Designing a minibinder against a cytoplasmic protein

The target is a cytoplasmic protein, or possibly one domain of it: MTREIEALIEKHSLTHIKEKLLAHVFQCVKVIPTPITNLPIGSSKMGGVPDVSVTFEYPTYEGEPLSFIAQFNLVDLHKTGMKNDLPASGMLYFFYFDNENYEGFHEVYGNEYKRGSWRVMYDDAEQLQQIEGIDAKYPQCCLTFQVVEKLPELFIEDEDDSDRFLQLLEELMPDQYDNHQIFGEPFSVQNEVFEEMQEHVGAHHSDITLLFQVDSDEKNCHMAWGDMGMLYFCMANEDIKLRRFDKACCLLQSC

The starting binder: MPGMTKPEKEQYVKDLLNEATADIERTKAQIAAGNSPELEQRLPDLSMLQQGYRVILLFRIAKFR

Backbone model:
Amino acid sequence: MTREIEALIEKHSLTHIKEKLLAHVFQCVKVIPTPITNLPIGSSKMGGVPDVSVTFEYPTYEGEPLSFIAQFNLVDLHKTGMKNDLPASGMLYFFYFDNENYEGFHEVYGNEYKRGSWRVMYDDAEQLQQIEGIDAKYPQCCLTFQVVEKLPELFIEDEDDSDRFLQLLEELMPDQYDNHQIFGEPFSVQNEVFEEMQEHVGAHHSDITLLFQVDSDEKNCHMAWGDMGMLYFCMANEDIKLRRFDKACCLLQSC
Amino acid sequence: MPGMTKPEKEQYVKDLLNEATADIERTKAQIAAGNSPELEQRLPDLSMLQQGYRVILLFRIAKFR
């Protein structure tokens, strides 16, 4: 964990700023999708169709179904040992309006004029079934959750140290092609995600949680967010504790 | 960058990186010739911009090569 990052600091000749770098180390949960045909009901997944209670009402935006992104079985997430304020059990669902044929819905930021073009839902129902009558937009993938340590992009004034730091980041994150993540610091493609989210979430950026960062991942998930971009679901820490998942916000950033 | 191919996007960001690098060198020369508070503030701003372009090249554009 921190020892790996300390070794990389030494390897890349950054020992003179070691304390600064270590102060920014954060934990998060890496989300690893693997395409699979058959998956037990209630498993954590990306793509396919959701596993839901009999009372579930599939979310729509302006009469069109939202695309199902993922469901997390929170028991599995908590088994990672990552400390968090999400419910100890139940299912957390993520939906986004990914419909390129819908006129007037291009490059939508979910928290702007088009509230309801994304949805985060929580359900602690005991009996789930695969929903019927919904066409999957993306192939089904089972999810593996892995606690990892990362460093965020940091401004480093010295040009040589900045170059060494970027080399350190590249080595620390060798699987940069599939950067799906829960918690921690978002990887911002444009402006800083938490700062951009403040006015929409209604919380200071230090009080915002990254529920789910979804990368462009055509290989595994057939997902593309704008041009080499990412989708971010964020929520105020207070609203998580109060289970107000209808307060979650969504942002798309594109290169 | 909408409407560009991936090689065109790569070159576009490389050009921006080269511009920032050249501005850094020009600013350093100006500081050596006669420093001012404005020049001293400009250098960190340019360095931040340069780092941003390197991050985009390294972690986004290279990913989709």

Every structure and binding effect described here is a computed prediction, not a measurement.

1. Q: In the binder's second helix, Phe59 rests against target Leu169, Glu170, Gln176 and Phe187, while Lys63 forms a salt bridge with target Asp215. What does F59T/K63R do? A: The pair is predicted to diminish binding. No reliable bound structure emerges, so contacts cannot explain the loss.

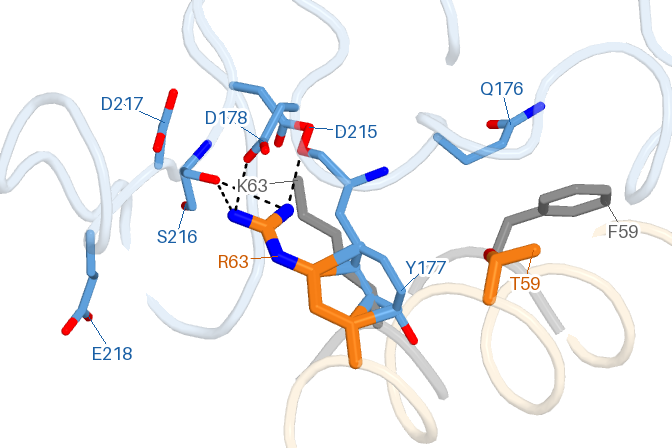
F59T/K63R near target Gln176, Tyr177 and Asp215, with old side chains gray, new ones orange and target residues blue. Only one of the repeated predictions is pictured each time, with dashes for its possible hydrogen bonds; some don't hold up in repeat predictions, and the text doesn't count them.

2. Q: Binder Arg54, in the same helix, pairs with target Asp163 and touches Leu166, while the binder's terminal Arg65 hydrogen-bonds to target Tyr177. How does R54K/R65K fare? A: It is computed to be favorable and becomes the current lead. Lys54 keeps both partners and adds a salt bridge to target Glu159, while Lys65 makes no lasting contact. The extra charge pair may help, though neither edit is tested alone.

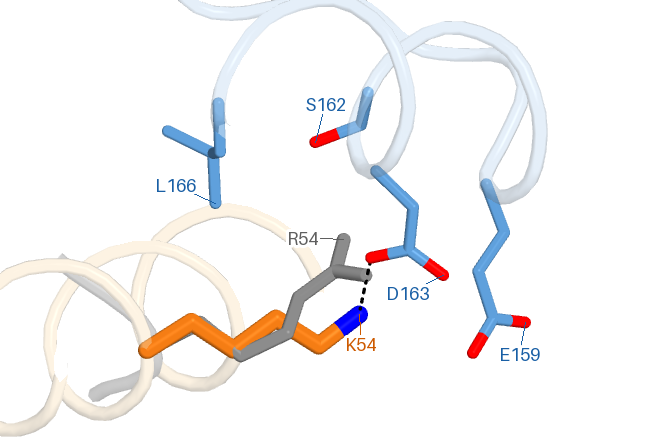
R54K beside target Glu159, Asp163 and Leu166.

3. Q: With binder Lys54 bridging target Glu159 and Asp163, what follows from K54L? A: The edit is computed to be unfavorable. Leucine still touches target Leu166 but loses both salt bridges, suggesting that this acidic patch prefers a positive charge.

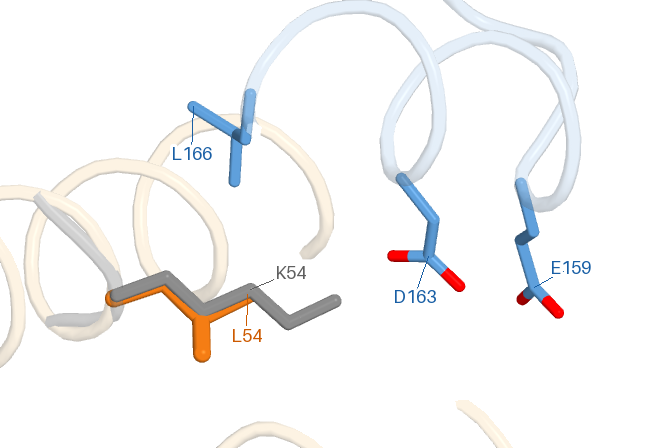
K54L with target Glu159, Asp163 and Leu166.

4. Q: Binder Met1 touches target Cys255, Lys9 in the binder's first helix pairs with target Asp227, and binder Lys63 contacts target Gln176 and Tyr177. What about M1R/K9R/K63Y? A: Together they are predicted to diminish binding. Arg1 has no steady partner, Arg9 keeps the salt bridge and adds target Met228, and Tyr63 retains only Tyr177. The losses at either end could be responsible.

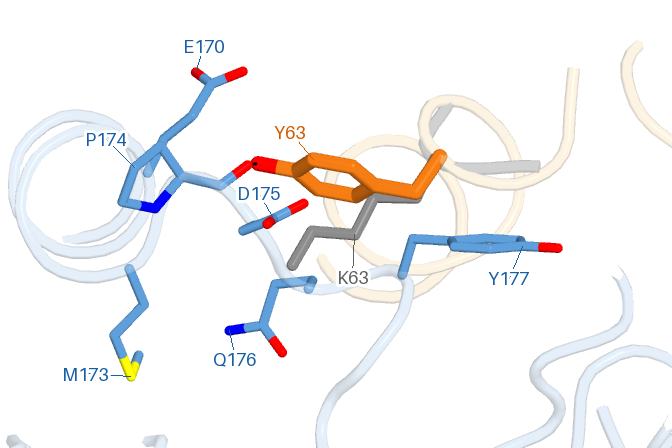
K63Y near target Gln176 and Tyr177.

5. Q: Ser47, in the binder's second helix, lies against target Phe155. What does S47K bring? A: It is predicted to boost binding and joins the current lead. Lys47 keeps Phe155, hydrogen-bonds to the target's Glu157 backbone and pairs with Glu159, which binder Lys54 releases. A long, positive side chain seems to suit an aromatic ring flanked by acids.

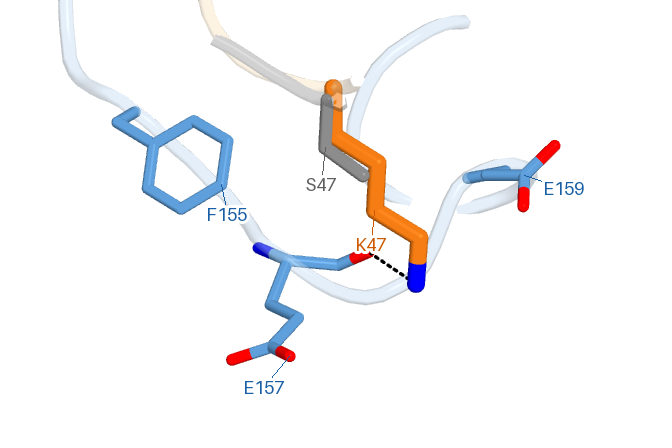
S47K beside target Phe155, Glu157 and Glu159.

6. Q: Binder Lys9 and Lys63 now pair with target Asp227 and Asp215, respectively. How does K9R/K63E compare? A: This variant is computed to be unfavorable. Arg9 preserves its salt bridge, whereas Glu63 merely touches target Tyr177. Placing a negative charge near Asp215 is the likelier cause, though it is not isolated.

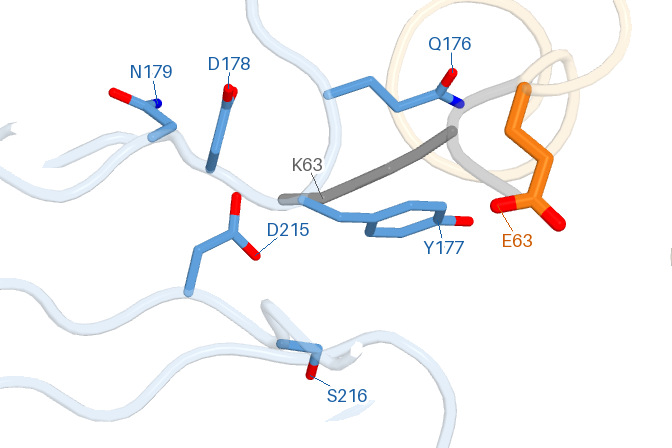
K63E near target Tyr177, Asp178 and Asp215.

7. Q: Arg60, late in the binder's second helix, touches target Phe187 and Cys255, pairs with Asp215 and hydrogen-bonds to the Met228 backbone. What happens with R60Y? A: It is predicted to diminish binding greatly. Tyrosine meets target Phe187, Val189 and Cys255 but makes neither polar link. A rigid ring may fit poorly where flexible arginine sits.

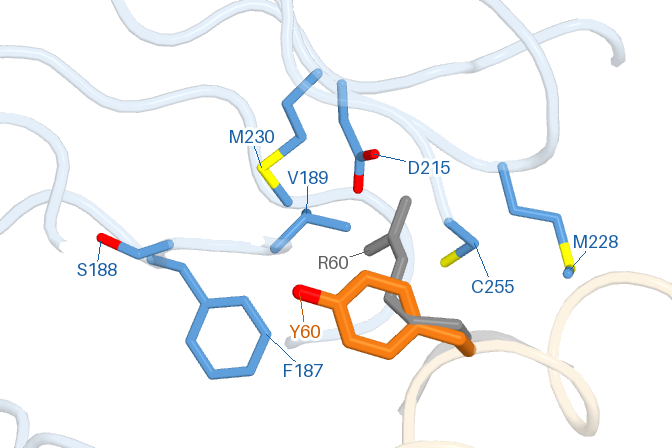
R60Y among target Phe187, Asp215, Met228 and Cys255.

8. Q: On the same helix, binder Leu58 leans on target Leu166. What is the effect of L58R? A: Predicted binding is about unchanged, and the current lead stays. Arginine keeps Leu166 and pairs with target Glu170, but binder Lys47 loses its salt bridge, perhaps offsetting the gain.

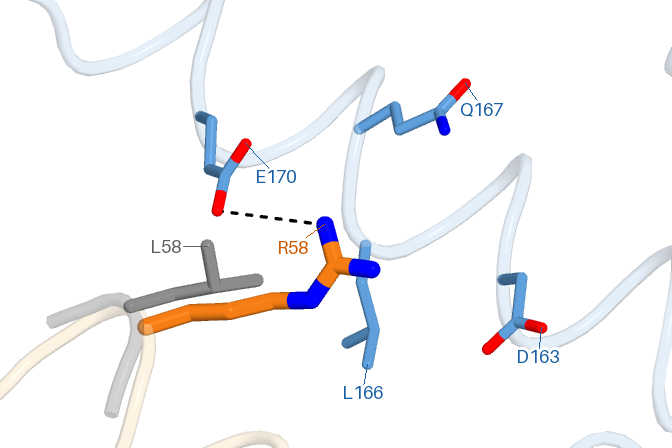
L58R beside target Leu166 and Glu170.

9. Q: With binder Leu58 on target Leu166, and binder Arg60 linked to target Asp215 and Met228, what does L58F/R60L do? A: The combination is computed to be strongly unfavorable. The binder cannot be placed with confidence, leaving the cause unresolved.

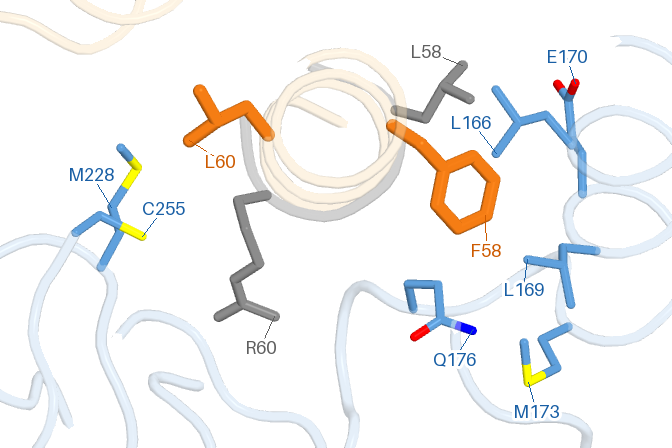
L58F/R60L with target Leu166, Met228 and Cys255.

10. Q: Phe64, at the end of the binder's second helix, touches target Met228. How does F64G fare? A: It is computed to be roughly neutral and is not kept. Glycine loses the contact, but binder Arg60 settles against Met228 and bonds to the target's Gly229 backbone, possibly compensating.

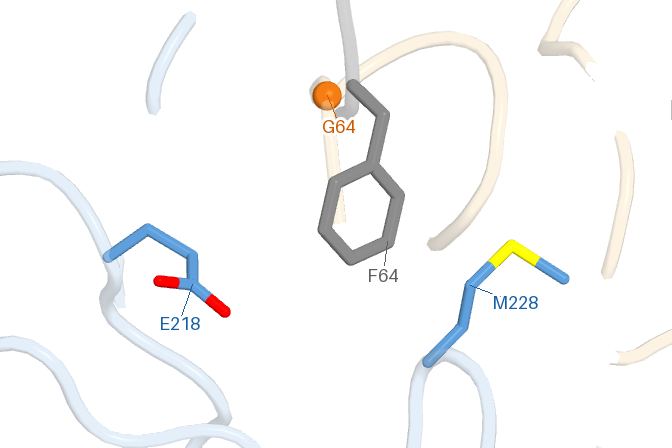
F64G near target Glu218 and Met228.

11. Q: What comes of R60F, at the binder arginine that contacts target Phe187, Asp215, Met228 and Cys255? A: The edit is predicted to diminish binding sharply. Phenylalanine touches Met228 and Cys255, both polar links vanish, and the binder shifts. As with tyrosine, the ring appears ill suited to this site.

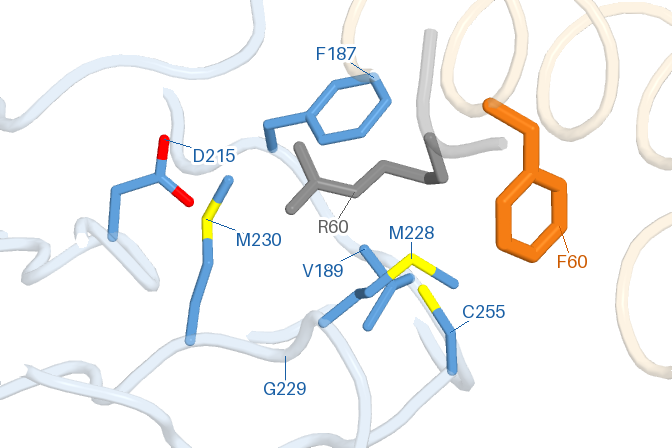
R60F among target Phe187, Asp215, Met228 and Cys255.

12. Q: Lys6, in the binder's first helix, has no steady partner. In the second, Pro44 grazes target Phe155 and Glu157, while Gln51 hydrogen-bonds to target Ser162 and the Leu154 and Ile156 backbone. What does K6L/P44Y/Q51W do? A: It is predicted to boost binding, and all three edits enter the current lead. Leu6 brushes target Met228, and Tyr44 lies against Phe155 and Glu157. Trp51 bonds to the target's Glu153 and Leu154 backbone and nestles among Phe155, Phe165, Leu166 and Leu169. Broader nonpolar contact plausibly helps, but no single edit can be credited.

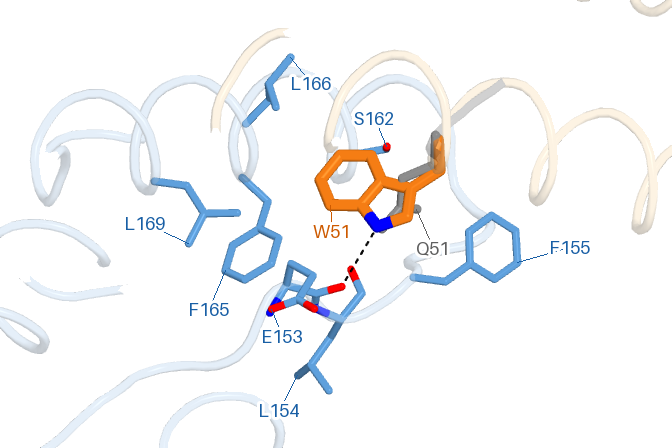
Q51W among target Leu154, Phe155, Phe165 and Leu169.

13. Q: Pro2, in the binder's opening loop, skims target Asp227, and binder Trp51 sits among the target's nonpolar residues around Phe165. How does P2A/W51Q compare? A: Predicted binding holds about level, and the current lead stands. Ala2 has no stable contact, while Gln51 regains its earlier hydrogen bonds, which may substitute for tryptophan's packing.

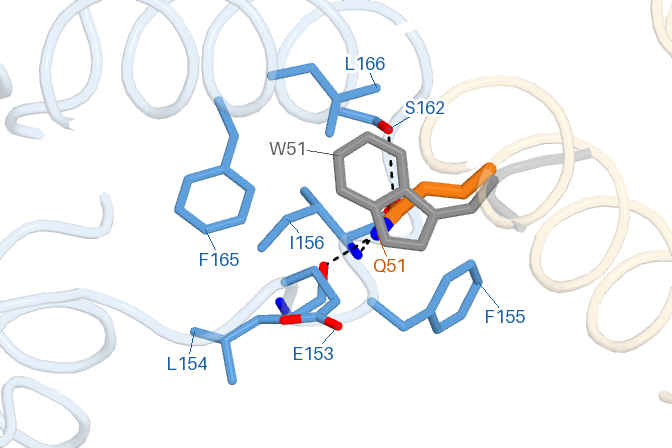
W51Q with target Leu154, Phe155, Ile156 and Ser162.

14. Q: What does P2A do alone, given that proline's light contact with target Asp227? A: It is computed to be about neutral and is not retained. Alanine also grazes Asp227. This suggests that W51Q is near neutral too, so the earlier gain may owe more to K6L or P44Y.

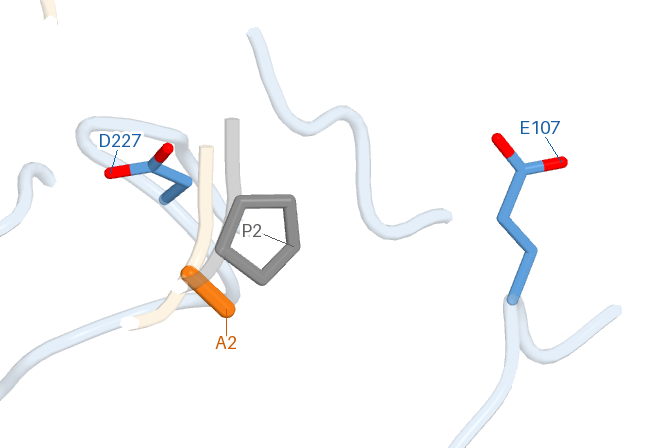
P2A near target Glu107 and Asp227.

15. Q: Binder Tyr44 covers target Phe155 and Glu157, binder Leu58 now touches target Leu166, Leu169, Glu170 and Met173, and binder Arg60 pairs with target Asp215. What about Y44F/L58F/R60P? A: This variant is computed to be highly unfavorable. Phe44 loses Glu157, Phe58 loses Leu169 and Met173, and Pro60 touches only target Cys255. Proline may also distort the helix, although the edits' effects cannot be separated.

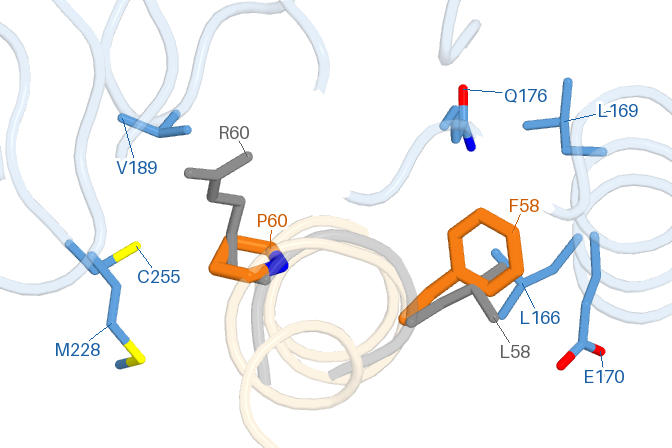
L58F/R60P with target Leu166, Glu170 and Cys255.

16. Q: Binder Phe59 contacts target Leu169, Met173 and Phe187, while binder Arg60 links to target Asp215 and Met228. What follows from F59I/R60V? A: Predicted binding scarcely changes, and the current lead remains. Ile59 meets target Tyr177 and Phe187, while Val60 keeps target Phe187 and Cys255 without either polar link. Arginine's salt bridge thus seems dispensable here, perhaps because compact valine fits where rings do not, or because Ile59 compensates.

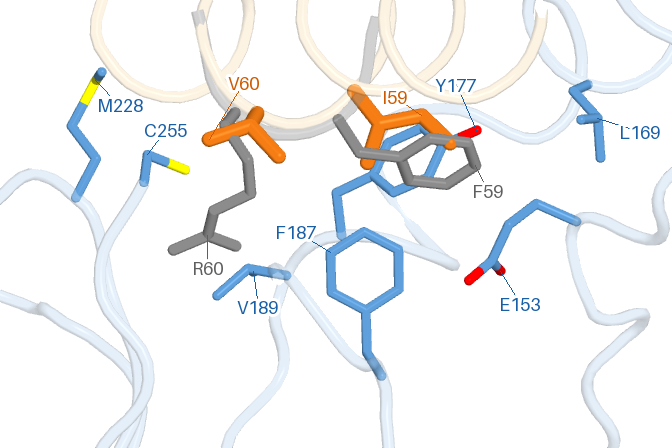
F59I/R60V with target Tyr177, Phe187 and Cys255.

17. Q: How does F59H fare at the binder ring touching target Leu169, Met173 and Phe187? A: The edit is computed to be roughly neutral and is not adopted. Histidine loses Leu169 but keeps the other two, suggesting that a smaller, more polar ring suffices.

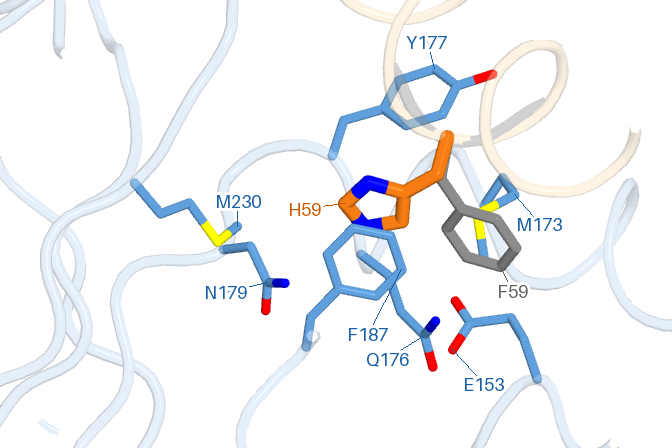
F59H beside target Met173 and Phe187.

The best design is variant 12, carrying K6L/P44Y/S47K/Q51W/R54K/R65K. Its interface is modelled with confidence, and its edits together are predicted to boost binding greatly over the start.

Its sequence: MPGMTLPEKEQYVKDLLNEATADIERTKAQIAAGNSPELEQRLYDLKMLQWGYKVILLFRIAKFK

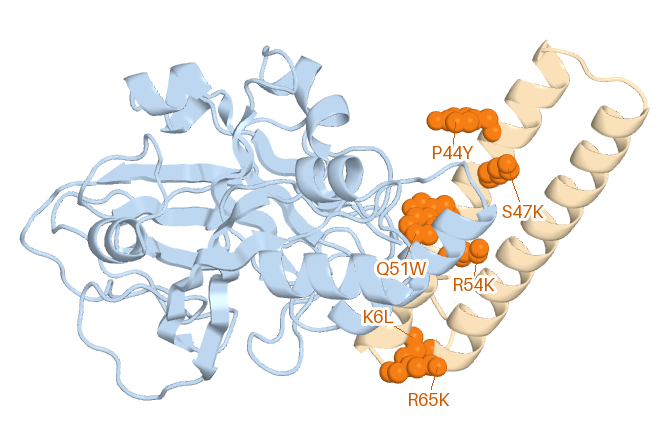
The final complex, with the target pale blue, the binder pale orange and side chains that differ from the start as orange spheres.

The predictions favor a binder whose second helix lays nonpolar side chains along the target and meets the surrounding acids with positive charges. Lysines suit binder positions 47, 54 and 63, facing target Glu159, Asp163 and Asp215. Tyrosine at 44 covers target Phe155, though its own contribution is unproven, and position 51 accepts tryptophan or glutamine. Position 58 takes leucine or arginine, 59 takes phenylalanine or histidine, and 64 needs no large side chain. Position 60 is well served by arginine, with valine tolerated alongside Ile59.

The predictions argue most clearly against aromatic rings at 60, and also against leucine at 54. Leucine or proline at 60, phenylalanine at 58, threonine at 59 and replacements for Lys63 deserve caution, though they appear only in combined edits.